# Designing a minibinder for a GST N-terminal domain

How should a binder cover a hydrophobic surface that has charged residues around it? Burying nonpolar side chains is generally favorable, but pulling water away from a charge is costly unless a partner takes its place. That is the problem posed by a largely helical site on a GST N-terminal domain-containing protein from Oikopleura dioica, where leucine, isoleucine and valine sit among arginine, lysine and glutamate.

Target sequence: MSRSKLLLYGSASSSAARRVRAVLIYKNIEFEEIMIDIAKGDAKYKALVNPMGMVPAVKFPQSDSVLFESLPIMELINELYREKPILPKDPYELARCRQITEIVNSGMFQKPSIFKV

Starting minibinder: SEEEREIDEIVEELVERGGEEALELLRLFIMIVRSGGDAREFVEAVRREGQPGYARLAEFLARASSPELAERLEERLAEALARRR

A model of the two together, with the target as the first chain:
């Protein structure tokens, strides 16, 4: 029953998938990877796993469903696998972590010229 | 101090020249340190990813594992991104 492993649907070219993998490695969580060629597309993946066709997505051994989007994935990993936390338990510290997350997301997506050098 | 100068250089480089990925990794680092986590082990996990573009960031983070440094990095990052708005 607890012998199934977490399944990470990823890609070598996806930075979001690499972040989830780094968290899994950091927490010493056993996982299997299924590589998706998002450039060519994968109709079976879209139909059965992630209708958006994007990576990462994760199937947790504790659930029949698949979760996608890297931030919710990492938050759930942190809740289900308590060792080596990546989010603080204190509600004020947690809010600050979410604040910097929002600042980074805003700064990257609203102002693409930030990264044009 | 040398540490503060290095923080300024790394944050400025990340904001001006770093890709989305480098900023996201720095954010994860800050979160891990604020959670009481082991920054050295996180840097090792990043190194096992094998992406060459992370080498300087990983090297800096391996030296800079204190909660005080993470707080300064967060403040400098927020300031740098706010200036671009």
């Amino acid at each position: 029953m607890s012998r199934s492993k977490l399944l990470l649907y990823g890609s070598a070219s996806s930075s979001a998938a690499r972040r989830v993998r780094a968290v899994l490695i950091y927490k010493n969580i056993e996982f299997e990877e299924i590589m998706i060629d998002i450039a060519k597309g994968d109709a079976k993946y879209k139909a059965l796993v992630n209708p958006m066709g994007m990576v990462p997505a994760v199937k947790f051994p504790q659930s029949d469903s698949v979760l996608f989007e890297s931030l919710p994935i990492m938050e759930l990993i942190n809740e289900l696998y308590r060792e080596k936390p990546i989010l603080p338990k204190d509600p004020y510290e947690l809010a600050r972590c979410r604040q910097i997350t929002e600042i980074v997301n805003s700064g990257m997506f609203q102002k693409p010229s930030i990264f044009k050098v | 101090s040398e540490e503060e100068r290095e923080i300024d250089e790394i944050v400025e480089e990340l904001v001006e020249r770093g890709g989305e990925e480098a900023l996201e990794l720095l954010r994860l680092f800050i979160m891990i340190v604020r959670s009481g986590g082991d920054a050295r082990e996180f840097v090792e996990a990043v190194r096992r990813e094998g992406q060459p573009g992370y080498a300087r960031l990983a090297e800096f983070l391996a030296r800079a594992s204190s909660p005080e440094l993470a707080e300064r990095l967060e403040e400098r990052l927020a300031e740098a991104l706010a200036r671009r708005r």

The 85-residue binder lays helix 2 across the site, with helices 3 and 5 also making contact. Each design is made from the best design so far and compared with it, and mutations always refer to the binder. Every structure and binding effect here is computed, and none is measured.

## 1. R27Q and S35A

R27Q and S35A, when placed in the starting design, favorably shift predicted binding. Both sit on helix 2. The binder's R27 lies close to the target's R19, positive beside positive. Glutamine turns that encounter into a hydrogen bond while keeping the one to target T101. At position 35, alanine gives up serine's hydrogen bonds to the target backbone but still rests against the target loop of I86, L87 and P88. Either mutation could account for the gain, and both carry forward.

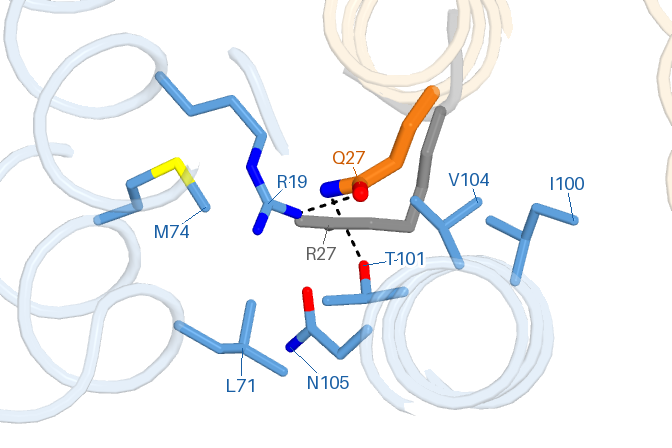
R27Q, with the old side chain in gray, the new one in orange, and target residues including R19, T101 and V104 in blue. Here and below, any dashes link polar atoms that lie close in one sampled model; the text counts only contacts that most of the models share.

## 2. E24M and E49M

For the E24M and E49M variant, the interface is predicted to bind about as before. On helix 2, M24 loses glutamate's hydrogen bond to target S15 and adds contact with target A16 and M108. On helix 3, residue 49 moves from target I25 to target R18 and A22. The added packing may simply offset what is lost. Neither mutation is kept.

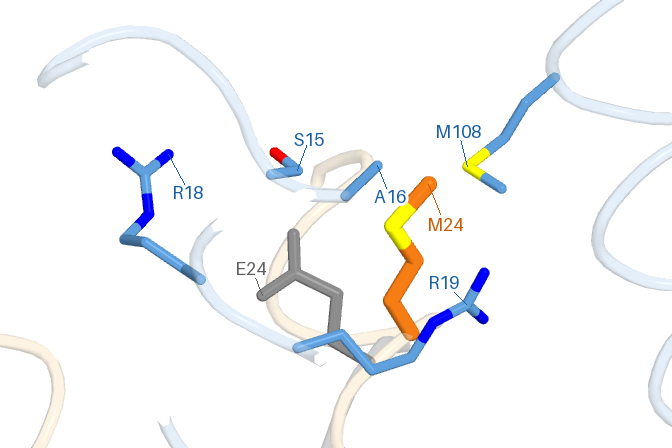
E24M beside target S15, A16, R19 and M108.

## 3. A35K and E49F

Here is the call for A35K with E49F: predicted binding is sharply down. Beforehand, A35 fits against the target's I86 to P88 loop and E49 touches target I25. The variant cannot be placed reliably, so its contacts are unknown. A long, charged lysine may not fit where alanine does, although the phenylalanine could also be responsible.

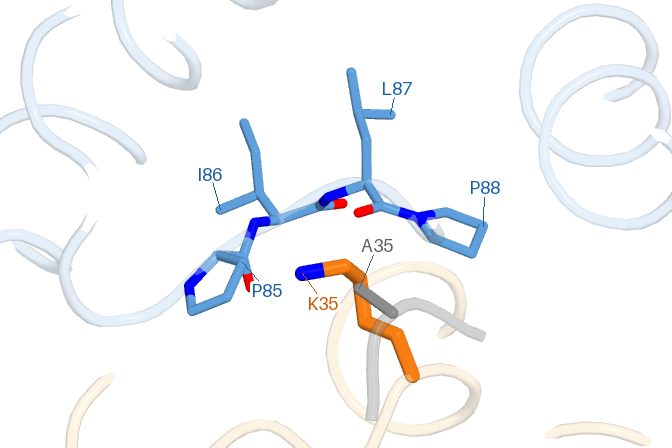
A35K at the target loop of P85, I86, L87 and P88.

## 4. I32L, A35G and V46K

I32L, A35G and V46K, placed in the best design so far, shift modelled binding very unfavorably. Leucine at 32 keeps contact with target Y26 but loses target I86, and glycine at 35 only grazes the loop that alanine rests against. On helix 3, V46 has no consistent partner, and its replacement brings a charge just within reach of target A22. Looser packing is a plausible cause, as is glycine's tendency to destabilize helices.

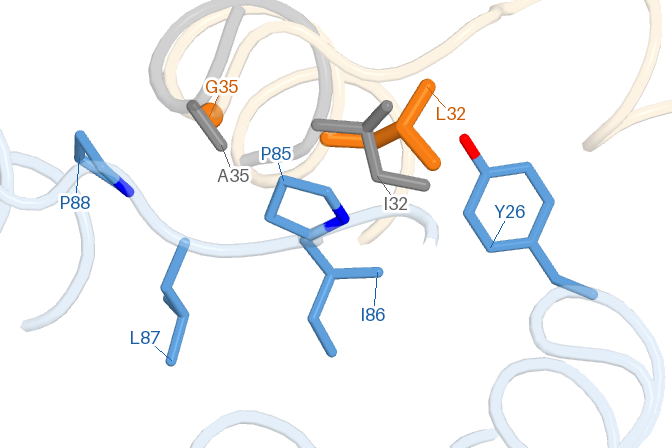
A35G and I32L with target Y26 and P85 through P88.

## 5. I32T and R34E

The I32T and R34E variant is predicted to bind far worse, and no dependable arrangement of the complex emerges. The earlier contacts suggest why. Threonine is smaller and more polar than the isoleucine that meets target Y26 and I86. The binder's R34 forms a salt bridge with target E93, which glutamate would repel, even though it might suit the nearby target R96.

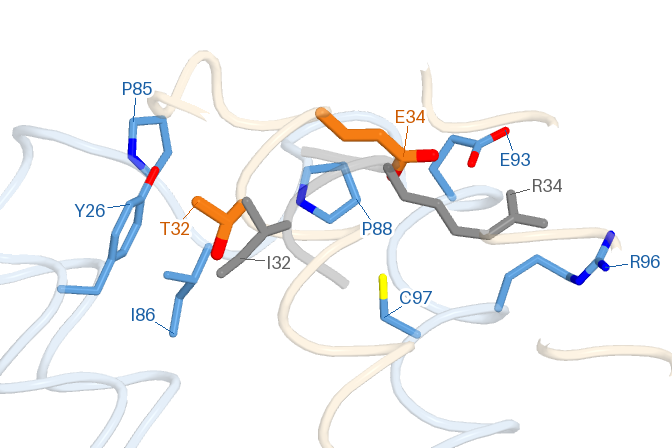
R34E and I32T laid onto the earlier design's pose, near target Y26, I86, E93 and R96.

## 6. I32Q, A45E and R85I

For I32Q, A45E and R85I, expected binding is down. Q32 hydrogen-bonds to target Y26 but gives up isoleucine's packing against that ring and target I86. E45 retains target Y26 and loses target I25, while the binder's last residue lets go of target V117. The backbone hydrogen bond from binder D38 to target Y26 also disappears. A new polar contact appears insufficient to repay these losses.

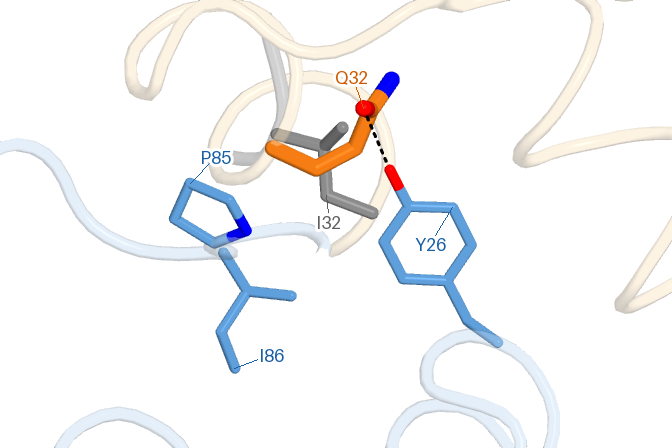
I32Q beside target Y26, P85 and I86.

## 7. L28A and F42W

Placing L28A and F42W in the best design so far shifts predicted binding unfavorably. Residue 28 still touches target R19, and the larger ring at 42 extends from target Y26 to target A22 and V23. The contacts do not explain the decline, a reminder that touching more of the target need not help.

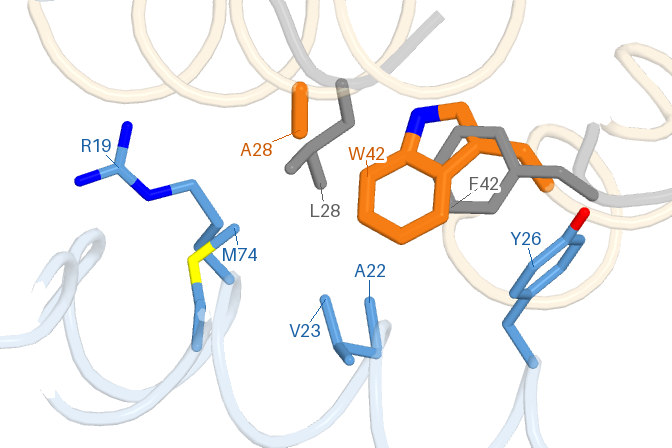
F42W and L28A near target R19, A22, V23 and Y26.

## 8. Q27R, M31T and Y54L

For the Q27R, M31T and Y54L variant, the interface is predicted to bind better. T31 preserves methionine's contacts with target L87 and C97 and adds a hydrogen bond to the backbone of target I86. Loops often leave backbone groups available to a short hydroxyl side chain. L54 loses tyrosine's faint contact with target R18.

R27 returns, regaining target I100 along with the like charge of target R19. Glutamine is therefore not essential there, although no single mutation can be credited. All three carry forward.

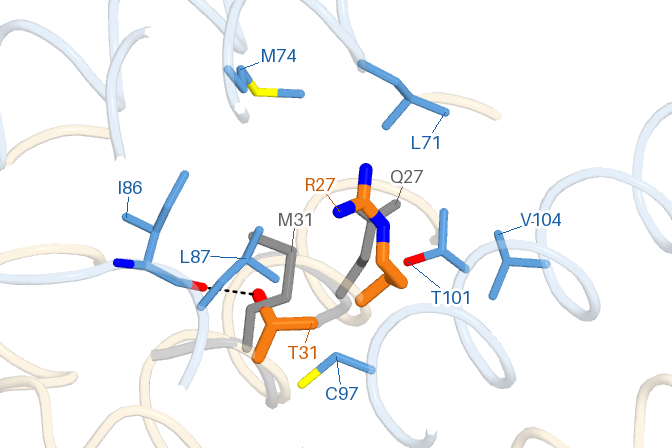
Q27R and M31T with target I86, L87, C97, T101 and V104.

## 9. I32F and E74K

The call for I32F with E74K is that predicted binding falls steeply, leaving no trustworthy model of the complex. Phenylalanine may be too bulky for isoleucine's place against target Y26 and I86. On helix 5, lysine would also replace E74's salt bridge to target R96 with a repulsion.

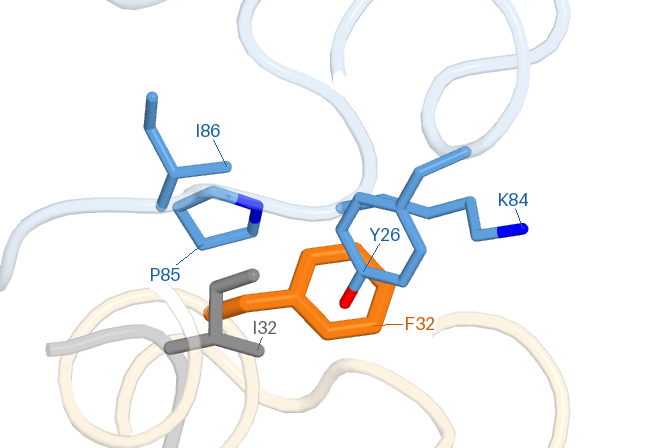
I32F laid onto the earlier design's pose, beside target Y26, K84, P85 and I86.

## 10. D38N and R84V

D38N and R84V leave predicted binding about where it was. Binder residue 38 hydrogen-bonds to target Y26 through its backbone, and asparagine preserves that bond. On helix 5, residue 84 trades a glancing contact with target G107 for one with target K111. Neither charge appears to matter much, and the best design so far stands.

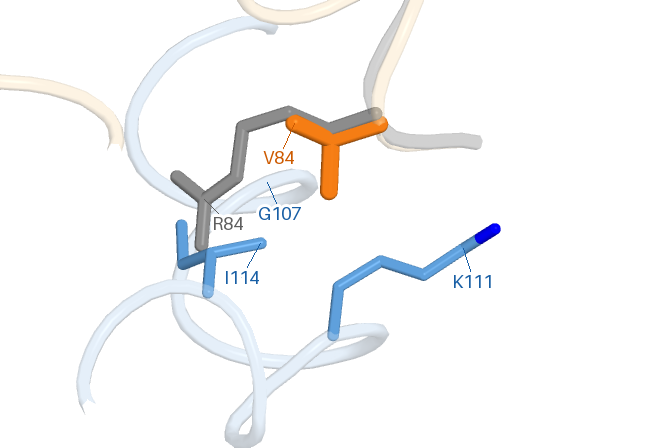
R84V near target G107, K111 and I114.

## 11. G37Y and D38G

The G37Y and D38G variant is expected to bind much worse, and its position on the target is uncertain. In the unmutated binder loop, G37 brushes target Y26 and the D38 backbone hydrogen-bonds to it. Glycine permits backbone angles that other residues resist, so moving it may distort the turn between helices 2 and 3. Tyrosine's bulk could also interfere.

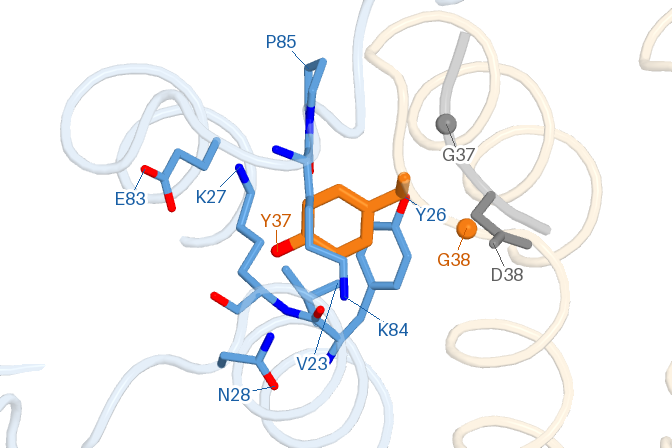
G37Y and D38G laid onto the earlier design's pose, near target Y26, K27, K84 and P85.

## 12. E74F and E75R

Here is the call for E74F with E75R: predicted binding is up. F74 gives up the salt bridge to target R96 and lies against target V104 as well as I100, a nonpolar patch suited to an aromatic ring. Residue 75 makes no lasting target contact before or after.

The binder also shifts on the target. Helix 2 leaves target M108, binder L23 meets target V104 and F109, and binder E24 forms a salt bridge with target R19. F74 is the more obvious contributor, but R75 could act indirectly. Both carry forward.

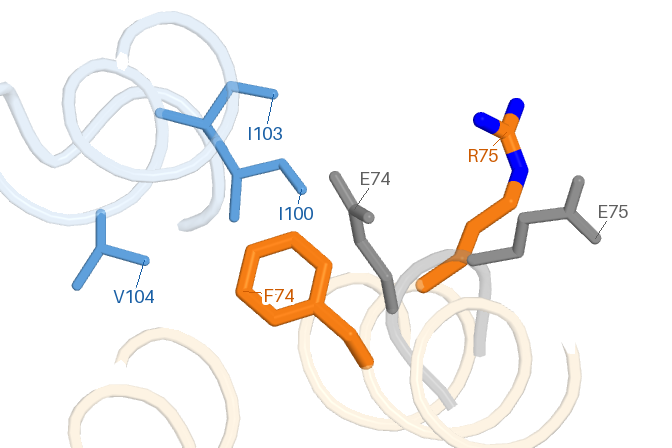
E74F and E75R, with the old binder laid onto the new pose, beside target I100, I103 and V104.

## 13. R27Y and R48K

R27Y and R48K, when placed in the best design so far, unfavorably shift computed binding. Tyrosine removes the like-charge encounter with target R19 and keeps target T101 and V104, but no longer reaches target I100. K48 loses arginine's contact with target I25. Arginine's long side chain supplies packing as well as charge, and that packing may be what is missed.

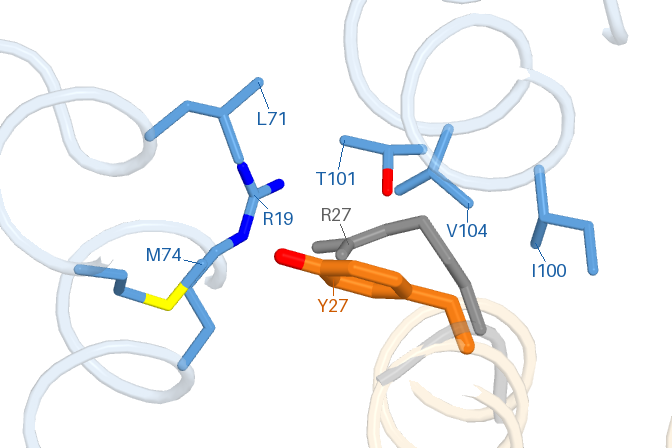
R27Y among target R19, I100, T101 and V104.

## 14. L28G and F74M

For the L28G and F74M variant, the interface is predicted to bind worse. Glycine removes leucine's contact with target V23 and may loosen the middle of helix 2. M74 stays on target I100 but exchanges target V104 for F109. Both mutations add flexibility, which could make a snug fit more costly.

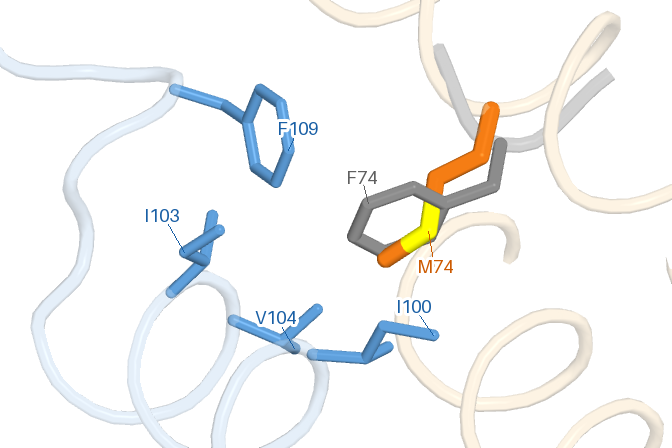
F74M beside target I100, I103, V104 and F109.

## 15. E21K and R48D

With E21K and R48D, modelled binding is down. Binder E21 forms a salt bridge with target R18, whereas lysine sets a positive charge beside it. D48 leaves target I25 and makes its own salt bridge to the same arginine. Supplying that partner from helix 3 apparently does not make up for the repulsion and lost packing.

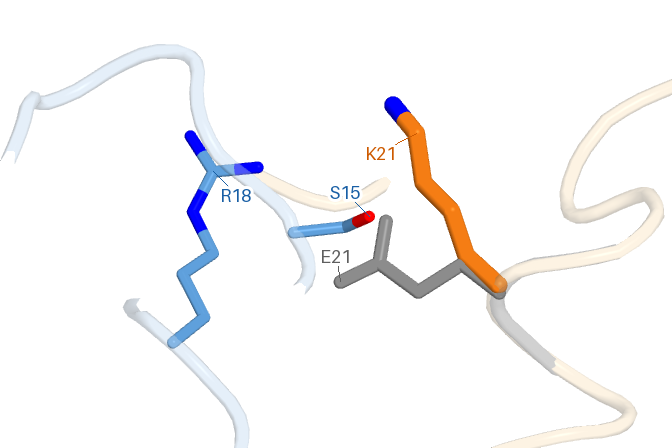
E21K next to target S15 and R18.

## 16. E24W, L28W and A78Y

Together, E24W, L28W and A78Y produce a large unfavorable shift in predicted binding. W24 still touches target R19 but cannot form the salt bridge. Residue 28 moves from target V23 to target M74 and I86, and residue 78 from target F109 to I103. Each ring finds a surface, so the loss may reflect crowding or the missing charge pair.

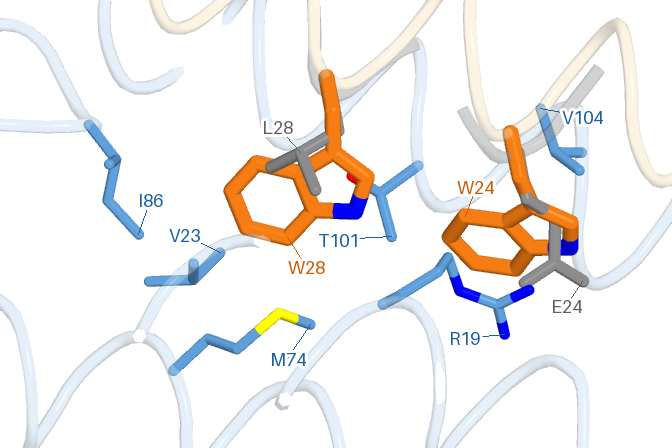
E24W and L28W with target R19, V23, M74, I86 and V104.

## 17. T31M and I32V

The T31M and I32V variant is predicted to bind worse. Methionine keeps contact with target L87 and C97 but loses the hydrogen bond to the target's I86 backbone. Valine still reaches target Y26 and I86, with one carbon fewer to fill the space. The result agrees with design 8 in suggesting a useful hydroxyl at 31, although neither design isolates it. Neither mutation is kept.

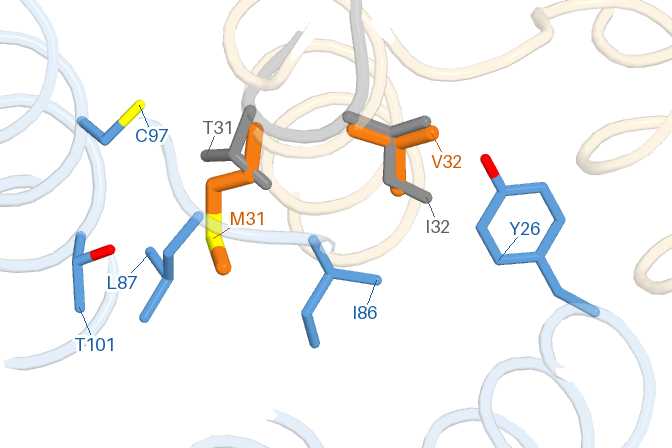
T31M and I32V beside target Y26, I86, L87 and C97.

## What this target asks of a binder

The best design overall is design 12, which is predicted to bind far better than the start. It carries M31T, S35A, Y54L, E74F and E75R, with the original arginine restored at 27.

Final sequence: SEEEREIDEIVEELVERGGEEALELLRLFITIVRAGGDAREFVEAVRREGQPGLARLAEFLARASSPELAERLFRRLAEALARRR

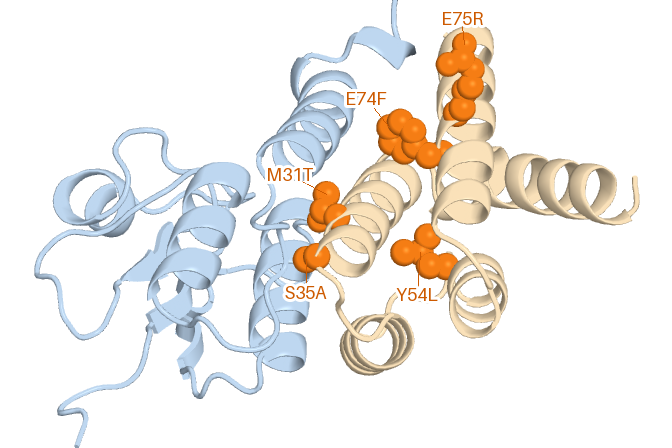
The final complex, with the target in pale blue, the binder in pale orange, and side chains that differ from the start as orange spheres.

Because the mutations come in groups, preferences at single positions remain inferences. On binder helix 2, the predictions favor a close fit to the target loop: threonine at 31 for a backbone hydrogen bond, isoleucine at 32 against target Y26 and I86, and a small alanine at 35. Every design that replaces I32 fares worse, even with leucine or valine.

They also favor nonpolar cover from binder L28 on target V23, binder L23 on target V104 and F109, and binder F74 and the long R27 side chain on target I100 and V104. Around this core they favor opposite charges, pairing binder E21, E24 and R34 with target R18, R19 and E93, respectively, although E24 appears replaceable before its salt bridge forms.

The predictions argue against reversing the charges at binder positions 21 and 34, putting glycine into helix 2, displacing the loop glycine at 37, or loading helix 2 with large rings. They favor a binder whose side chains match the hydrophobic surface in size and shape and offer partners to the charges around it.